Biochemist: The target is a monooxygenase from Pseudomonadota: MITEYVLFDVPKTMTREQVVAGMRAVAPKWRAMPDLIRKTFVYDPDGGQTGAFYLWKNKAAAVRAHDAAWREGVLKNFGSVPVIRYFQTPLVVDNALQETIEEVSVA

The starting minibinder is: SKERLKDYIRKNPGINFSAKELDEAALEAQMEALRQFALKHGGTEEEFKEVMSMVSKEELREVFLEMRDAFMAAF

Computed backbone of the complex, before any changes:
Amino acid sequence: MITEYVLFDVPKTMTREQVVAGMRAVAPKWRAMPDLIRKTFVYDPDGGQTGAFYLWKNKAAAVRAHDAAWREGVLKNFGSVPVIRYFQTPLVVDNALQETIEEVSVA
Amino acid sequence: SKERLKDYIRKNPGINFSAKELDEAALEAQMEALRQFALKHGGTEEEFKEVMSMVSKEELREVFLEMRDAFMAAF
């Protein structure tokens, strides 16, 4: 499992409500996304930034979702160069859903 | 032209993401949101009307949906 961290600036004129409306509008796309395990949309009101933490089955899926064309689009439409980081994810604990997800060898 | 309208929207991002369709009422609401945003940020009524007159209503709907999708693609 791979955690992908994505962060970029939103235009100063875009309100929190507009950003959240955008998140809701794309949620069905992400629910249908192959190889996506979880997406946590985030918003920083102090810095005027938005993004998400993605949990992917593999890094190739993450790289395909956020390729050069995607980065160019963010720069063109938001005036921001997105920050992207990748982390190996051995374990996830989710108490709200009562789930533990661990990378283990299938016996 | 469509490209001039797209550039205008990028500079004045008064996009409403909530409409599933862009029917006539939603199109009018989107045009009004863009107008209000532009006027608030140093634009003029005259400039807005000029840009809107460069495209048909069908082209306007097409461009708004395209720009909404382009902005949504970031999320």

All structures and binding changes here are computed predictions, unconfirmed by measurement.

The first candidate is M72L, where binder Met72, in helix 4, rests against target Ala25 and Val26. Would it bind more strongly or more weakly?

Structural biologist: More strongly, the prediction suggests. Leucine keeps both contacts and adds target Gly22, so its branched shape probably fits this helix better. This becomes the reference, the best design so far, on which further swaps are made.

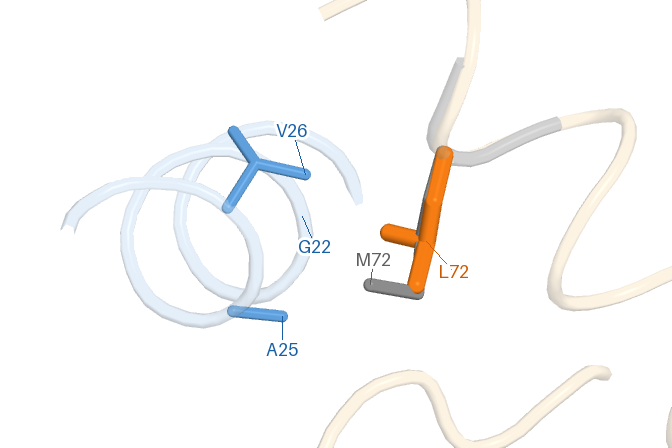
M72L, with the old side chain gray, the new one orange, and target Gly22, Ala25 and Val26 blue. Only one of the repeated predictions is pictured each time, with dashes for its possible hydrogen bonds; only those that persist from model to model count as bonds in the text.

Biochemist: Binder loop residue Phe17 lies against target Gln18, Ala21 and Gly22. Does F17E retain less affinity than the reference?

Structural biologist: Yes, it is predicted to retain less. Glutamate finds no lasting contact, and its charge probably suits this largely nonpolar patch poorly.

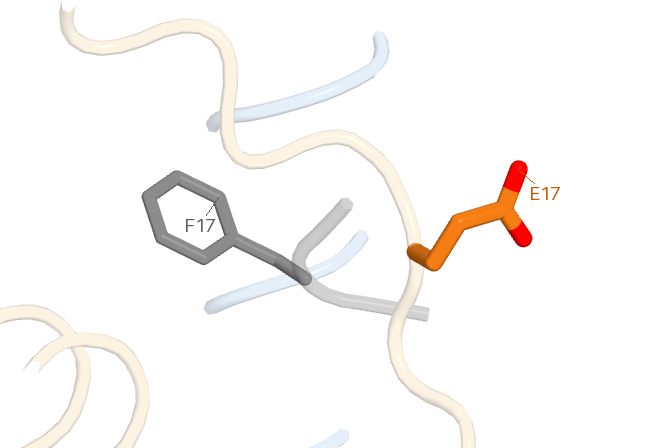
F17E, with the old binder overlaid on the new pose.

Biochemist: The binder's terminal Phe75 nestles among target Phe8, Val19, Gly22, Val26, Thr50 and Phe78. Is binding lost with F75I?

Structural biologist: Yes, predicted binding declines. Isoleucine keeps the backbone hydrogen bonds to target Trp30 and Lys39 and gains Met23, but loses Val19, Thr50 and Phe78. It probably cannot fill the pocket as the ring does.

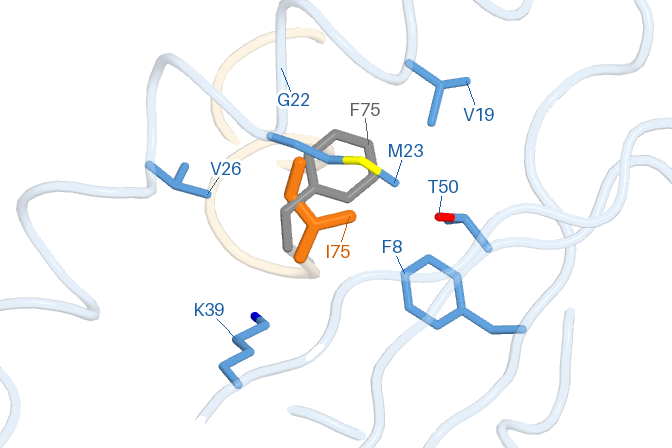
F75I among target Phe8, Val19, Met23, Val26 and Thr50.

Biochemist: Suppose F17A and M67R go in together, replacing the binder's loop ring and a helix 4 methionine that grazes target Asn77. What happens?

Structural biologist: Predicted binding weakens greatly. Ala17 reaches only target Ala21, and Arg67 has no stable partner. Losing the ring is a plausible cause, though the swaps' effects aren't separated.

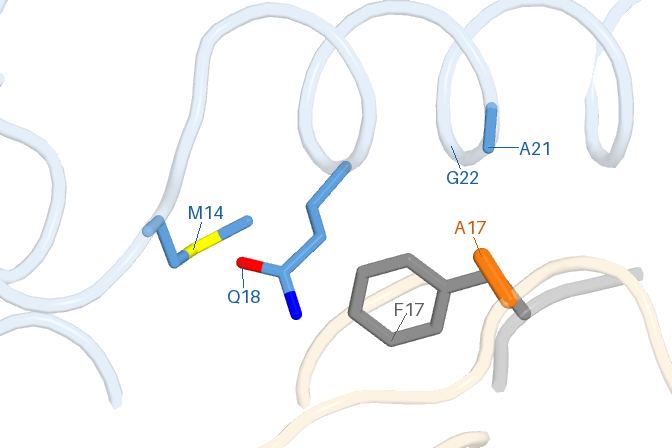
F17A beside target Met14, Gln18, Ala21 and Gly22.

Biochemist: Binder loop residue Pro13 touches target Pro11 and Met14, and its backbone bonds to Gln18. Would P13F, with F75N in the pocket, be stronger or weaker?

Structural biologist: Far weaker, by prediction. No reliable bound arrangement emerges, so contacts cannot explain it, although asparagine seems ill-suited to a greasy pocket.

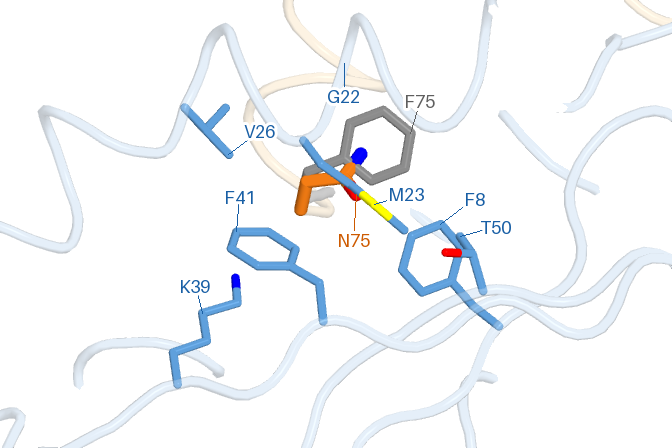
F75N with target Phe8, Met23, Val26 and Phe41.

Biochemist: At those same positions, does P13Q with F75M retain less affinity?

Structural biologist: Yes, less is expected. Gln13 touches target Pro11 and hydrogen-bonds to Lys12 and Thr13, while Met75 meets target Met23, Val26 and Phe41. Binder Phe17 loses its packing, which the new bonds may not repay. Neither swap alone can be blamed.

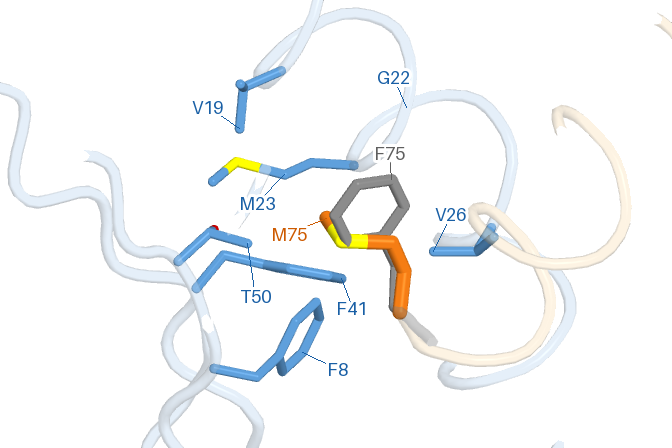
F75M among target Phe8, Met23, Val26 and Phe41.

Biochemist: Binder Arg10, in helix 1, hydrogen-bonds to target Asn77 and leans on Lys76, another positive residue. Is binding lost with R10L?

Structural biologist: Yes, modelled binding declines. Leucine touches target Asn77 without the hydrogen bond and leaves Lys76. Those losses apparently outweigh any relief from charge repulsion.

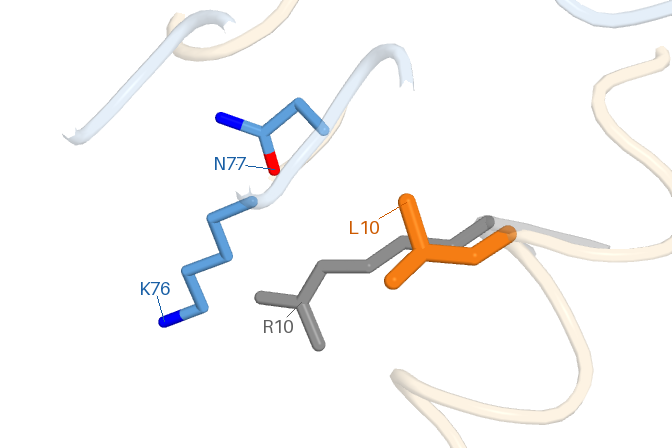
R10L beside target Lys76 and Asn77.

Biochemist: Binder Asn12, also in helix 1, has no persistent target contact. What would N12Y do?

Structural biologist: It is predicted to improve binding. Tyrosine makes no lasting contact either, so the contacts don't explain the gain. N12Y joins M72L in the reference.

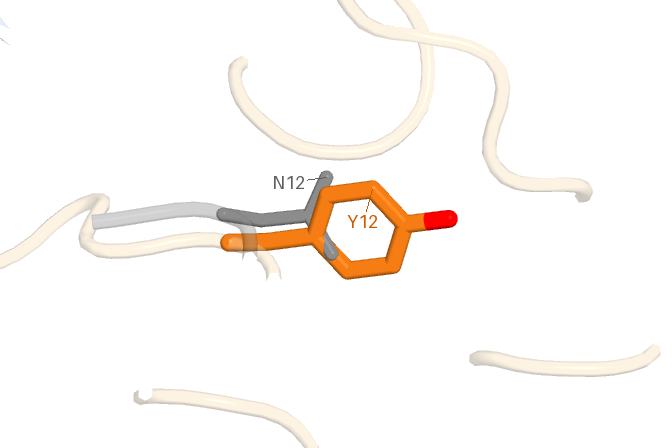
The binder's N12Y swap in close-up.

Biochemist: Would P13G be stronger or weaker, replacing the proline that meets target Pro11, Met14 and Gln18?

Structural biologist: Weaker, the prediction indicates. Glycine gives up those contacts and only brushes target Thr13, while binder Phe37 loses its packing there. Lost packing may matter, at least with the surrounding residues as they stand.

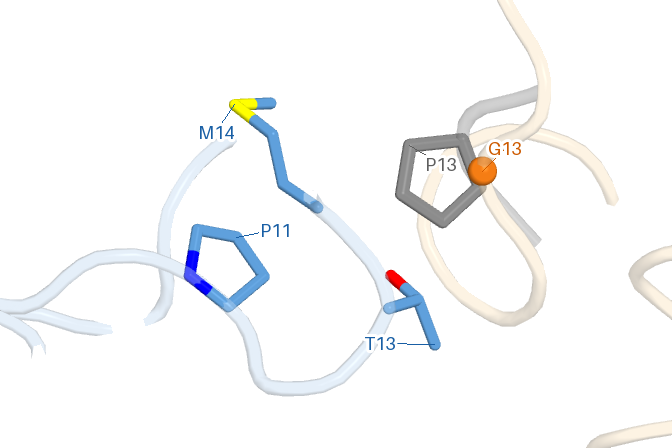
P13G near target Pro11, Thr13 and Met14.

Biochemist: Back at binder Arg10, against target Lys76 and Asn77, does R10Q retain less affinity?

Structural biologist: Yes, computed affinity falls. Glutamine still touches Lys76 and bonds to Asn77, but no longer packs against the latter. Perhaps arginine's length lets it combine packing and bonding better than either replacement.

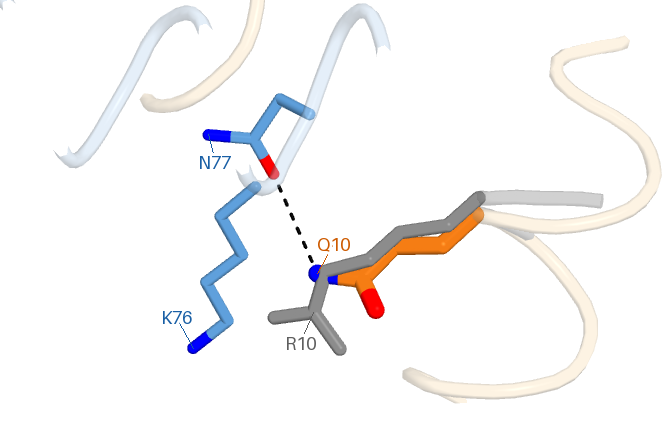
R10Q beside target Lys76 and Asn77.

Biochemist: Binder Phe17 now covers target Met14, Gln18, Ala21 and Gly22, and binder Phe71, in helix 4, meets target Asn77 and Phe78. Is binding lost with F17H plus F71G?

Structural biologist: Yes, predicted binding drops sharply. The binder's placement is too uncertain to read contacts from, but removing both hydrophobic rings plausibly strips away important packing.

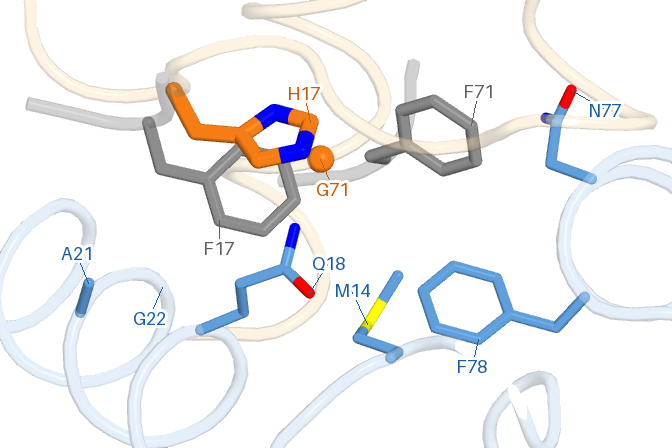
F17H and F71G overlaid on the earlier pose, with target Met14, Gln18, Ala21, Gly22, Asn77 and Phe78.

Biochemist: Binder Phe37, in helix 2, rests on target Thr13. Suppose F37Y comes with F75T in the pocket?

Structural biologist: Binding is expected to weaken greatly. Tyr37 keeps that contact. Thr75 meets target Met23, Val26 and Phe41, but loses most of the ring's partners and the backbone bond to Trp30. An underfilled pocket is plausible, though F37Y may contribute.

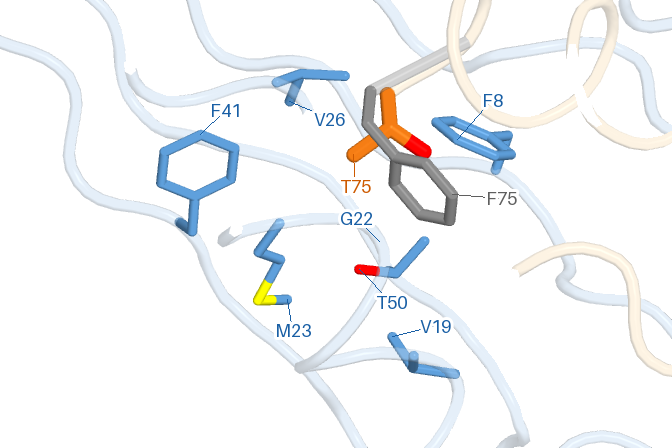
F75T among target Val19, Met23, Val26 and Phe41.

Biochemist: Would P13G with F37S be stronger or weaker? The old residues touch the target's loop at Pro11, Thr13 and Met14.

Structural biologist: Stronger, according to the prediction, and both swaps enter the reference. Each new residue merely skims target Thr13, so the contacts offer no explanation. Since P13G alone fares worse, F37S makes the difference alongside glycine, though its effect by itself is unknown.

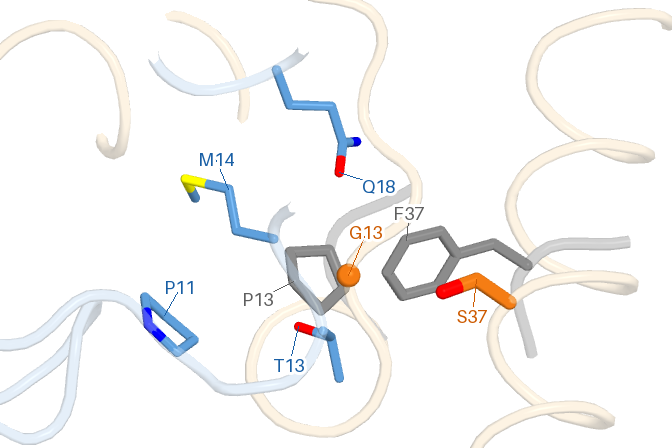
P13G and F37S near target Pro11, Thr13, Met14 and Gln18.

Biochemist: Binder Ala74, in helix 4, tucks against target Phe8 and Phe78. Does A74Y retain less affinity?

Structural biologist: Yes, far less in the model. Tyrosine reaches target Trp70, Gly73, Val74, Asn77 and Phe78 but leaves Phe8, and binder Arg10 loses its Lys76 packing and Asn77 bond. The bulky ring probably disturbs a snug fit.

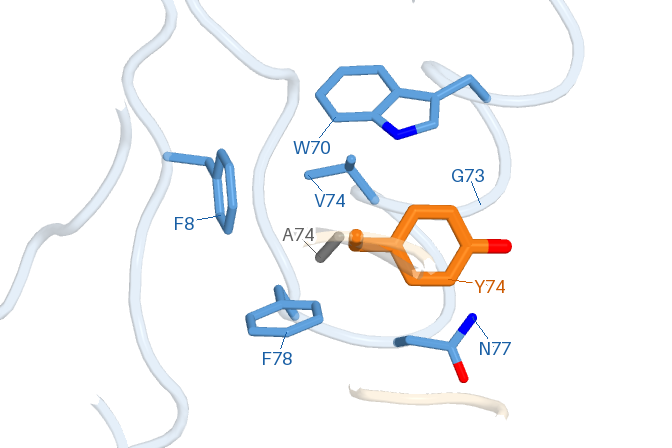
A74Y among target Phe8, Trp70, Val74, Asn77 and Phe78.

Biochemist: Binder Phe75 currently sits against target Val19, Gly22, Val26 and Phe78. Is binding lost with F75Q?

Structural biologist: Yes, predicted binding falls steeply. Glutamine hydrogen-bonds to the backbone of target Val19 but packs only against Val26. A polar bond apparently cannot replace a buried ring.

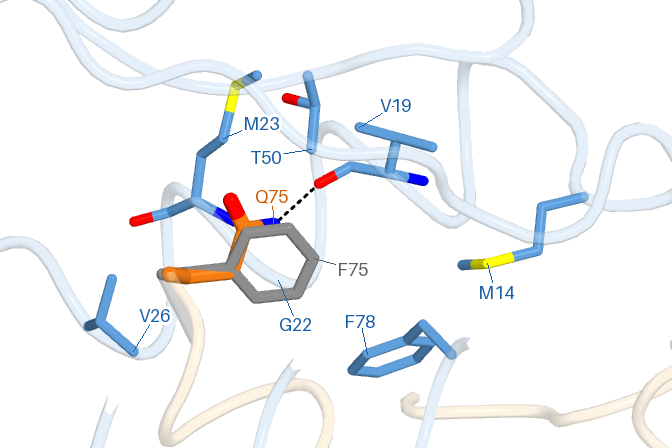
F75Q among target Val19, Gly22, Val26 and Phe78.

Biochemist: Binder His41, in helix 2, touches target Thr13. What would happen with H41D?

Structural biologist: Modelled binding weakens. Aspartate still touches Thr13, so the cause is unclear; holding a charge against that surface may be costly.

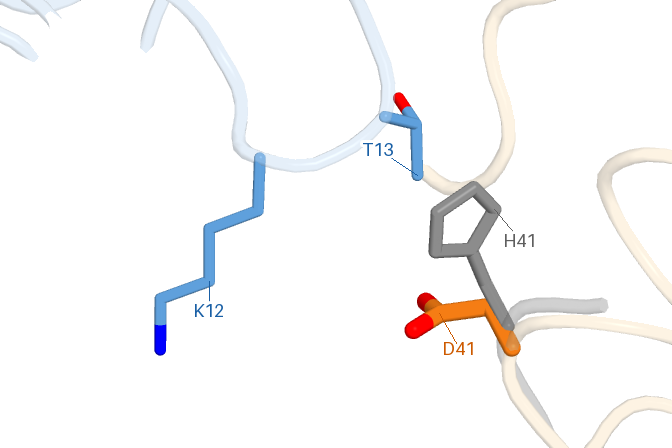
H41D beside target Lys12 and Thr13.

Biochemist: Which candidate ranks best overall?

Structural biologist: The one carrying N12Y, P13G, F37S and M72L. It has a confidently modelled interface and is predicted to bind far better than the start: SKERLKDYIRKYGGINFSAKELDEAALEAQMEALRQSALKHGGTEEEFKEVMSMVSKEELREVFLEMRDAFLAAF

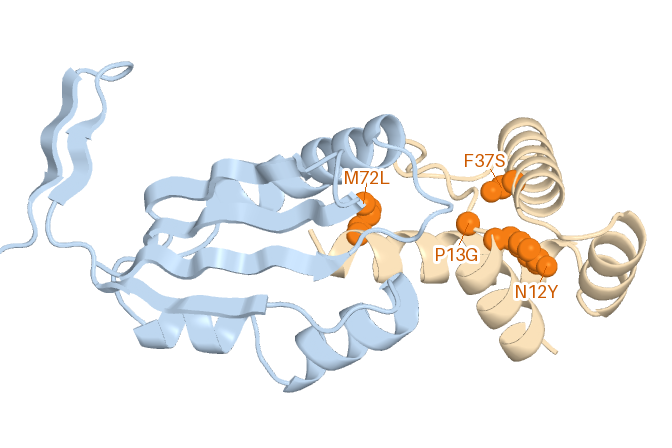
The whole complex, with the target pale blue, the binder pale orange and side chains differing from the start as orange spheres.

Biochemist: What does this target want from a binder?

Structural biologist: The predictions favor hydrophobic packing. Binder Phe75 fills the pocket around target Val19, Val26 and Phe78, with backbone bonds to Trp30 and Lys39. Binder Phe17 and Leu72 cover the helix around target Gly22, and binder Phe71 meets target Asn77 and Phe78.

Elsewhere on the binder, they favor a small Ala74, a long, hydrogen-bonding Arg10, and histidine over aspartate at 41. Tyr12 and the Gly13–Ser37 pair help for reasons the contacts don't reveal. They disfavor smaller or polar replacements for Phe75 and Phe17, a bulky ring at 74, and Gly13 while Phe37 remains.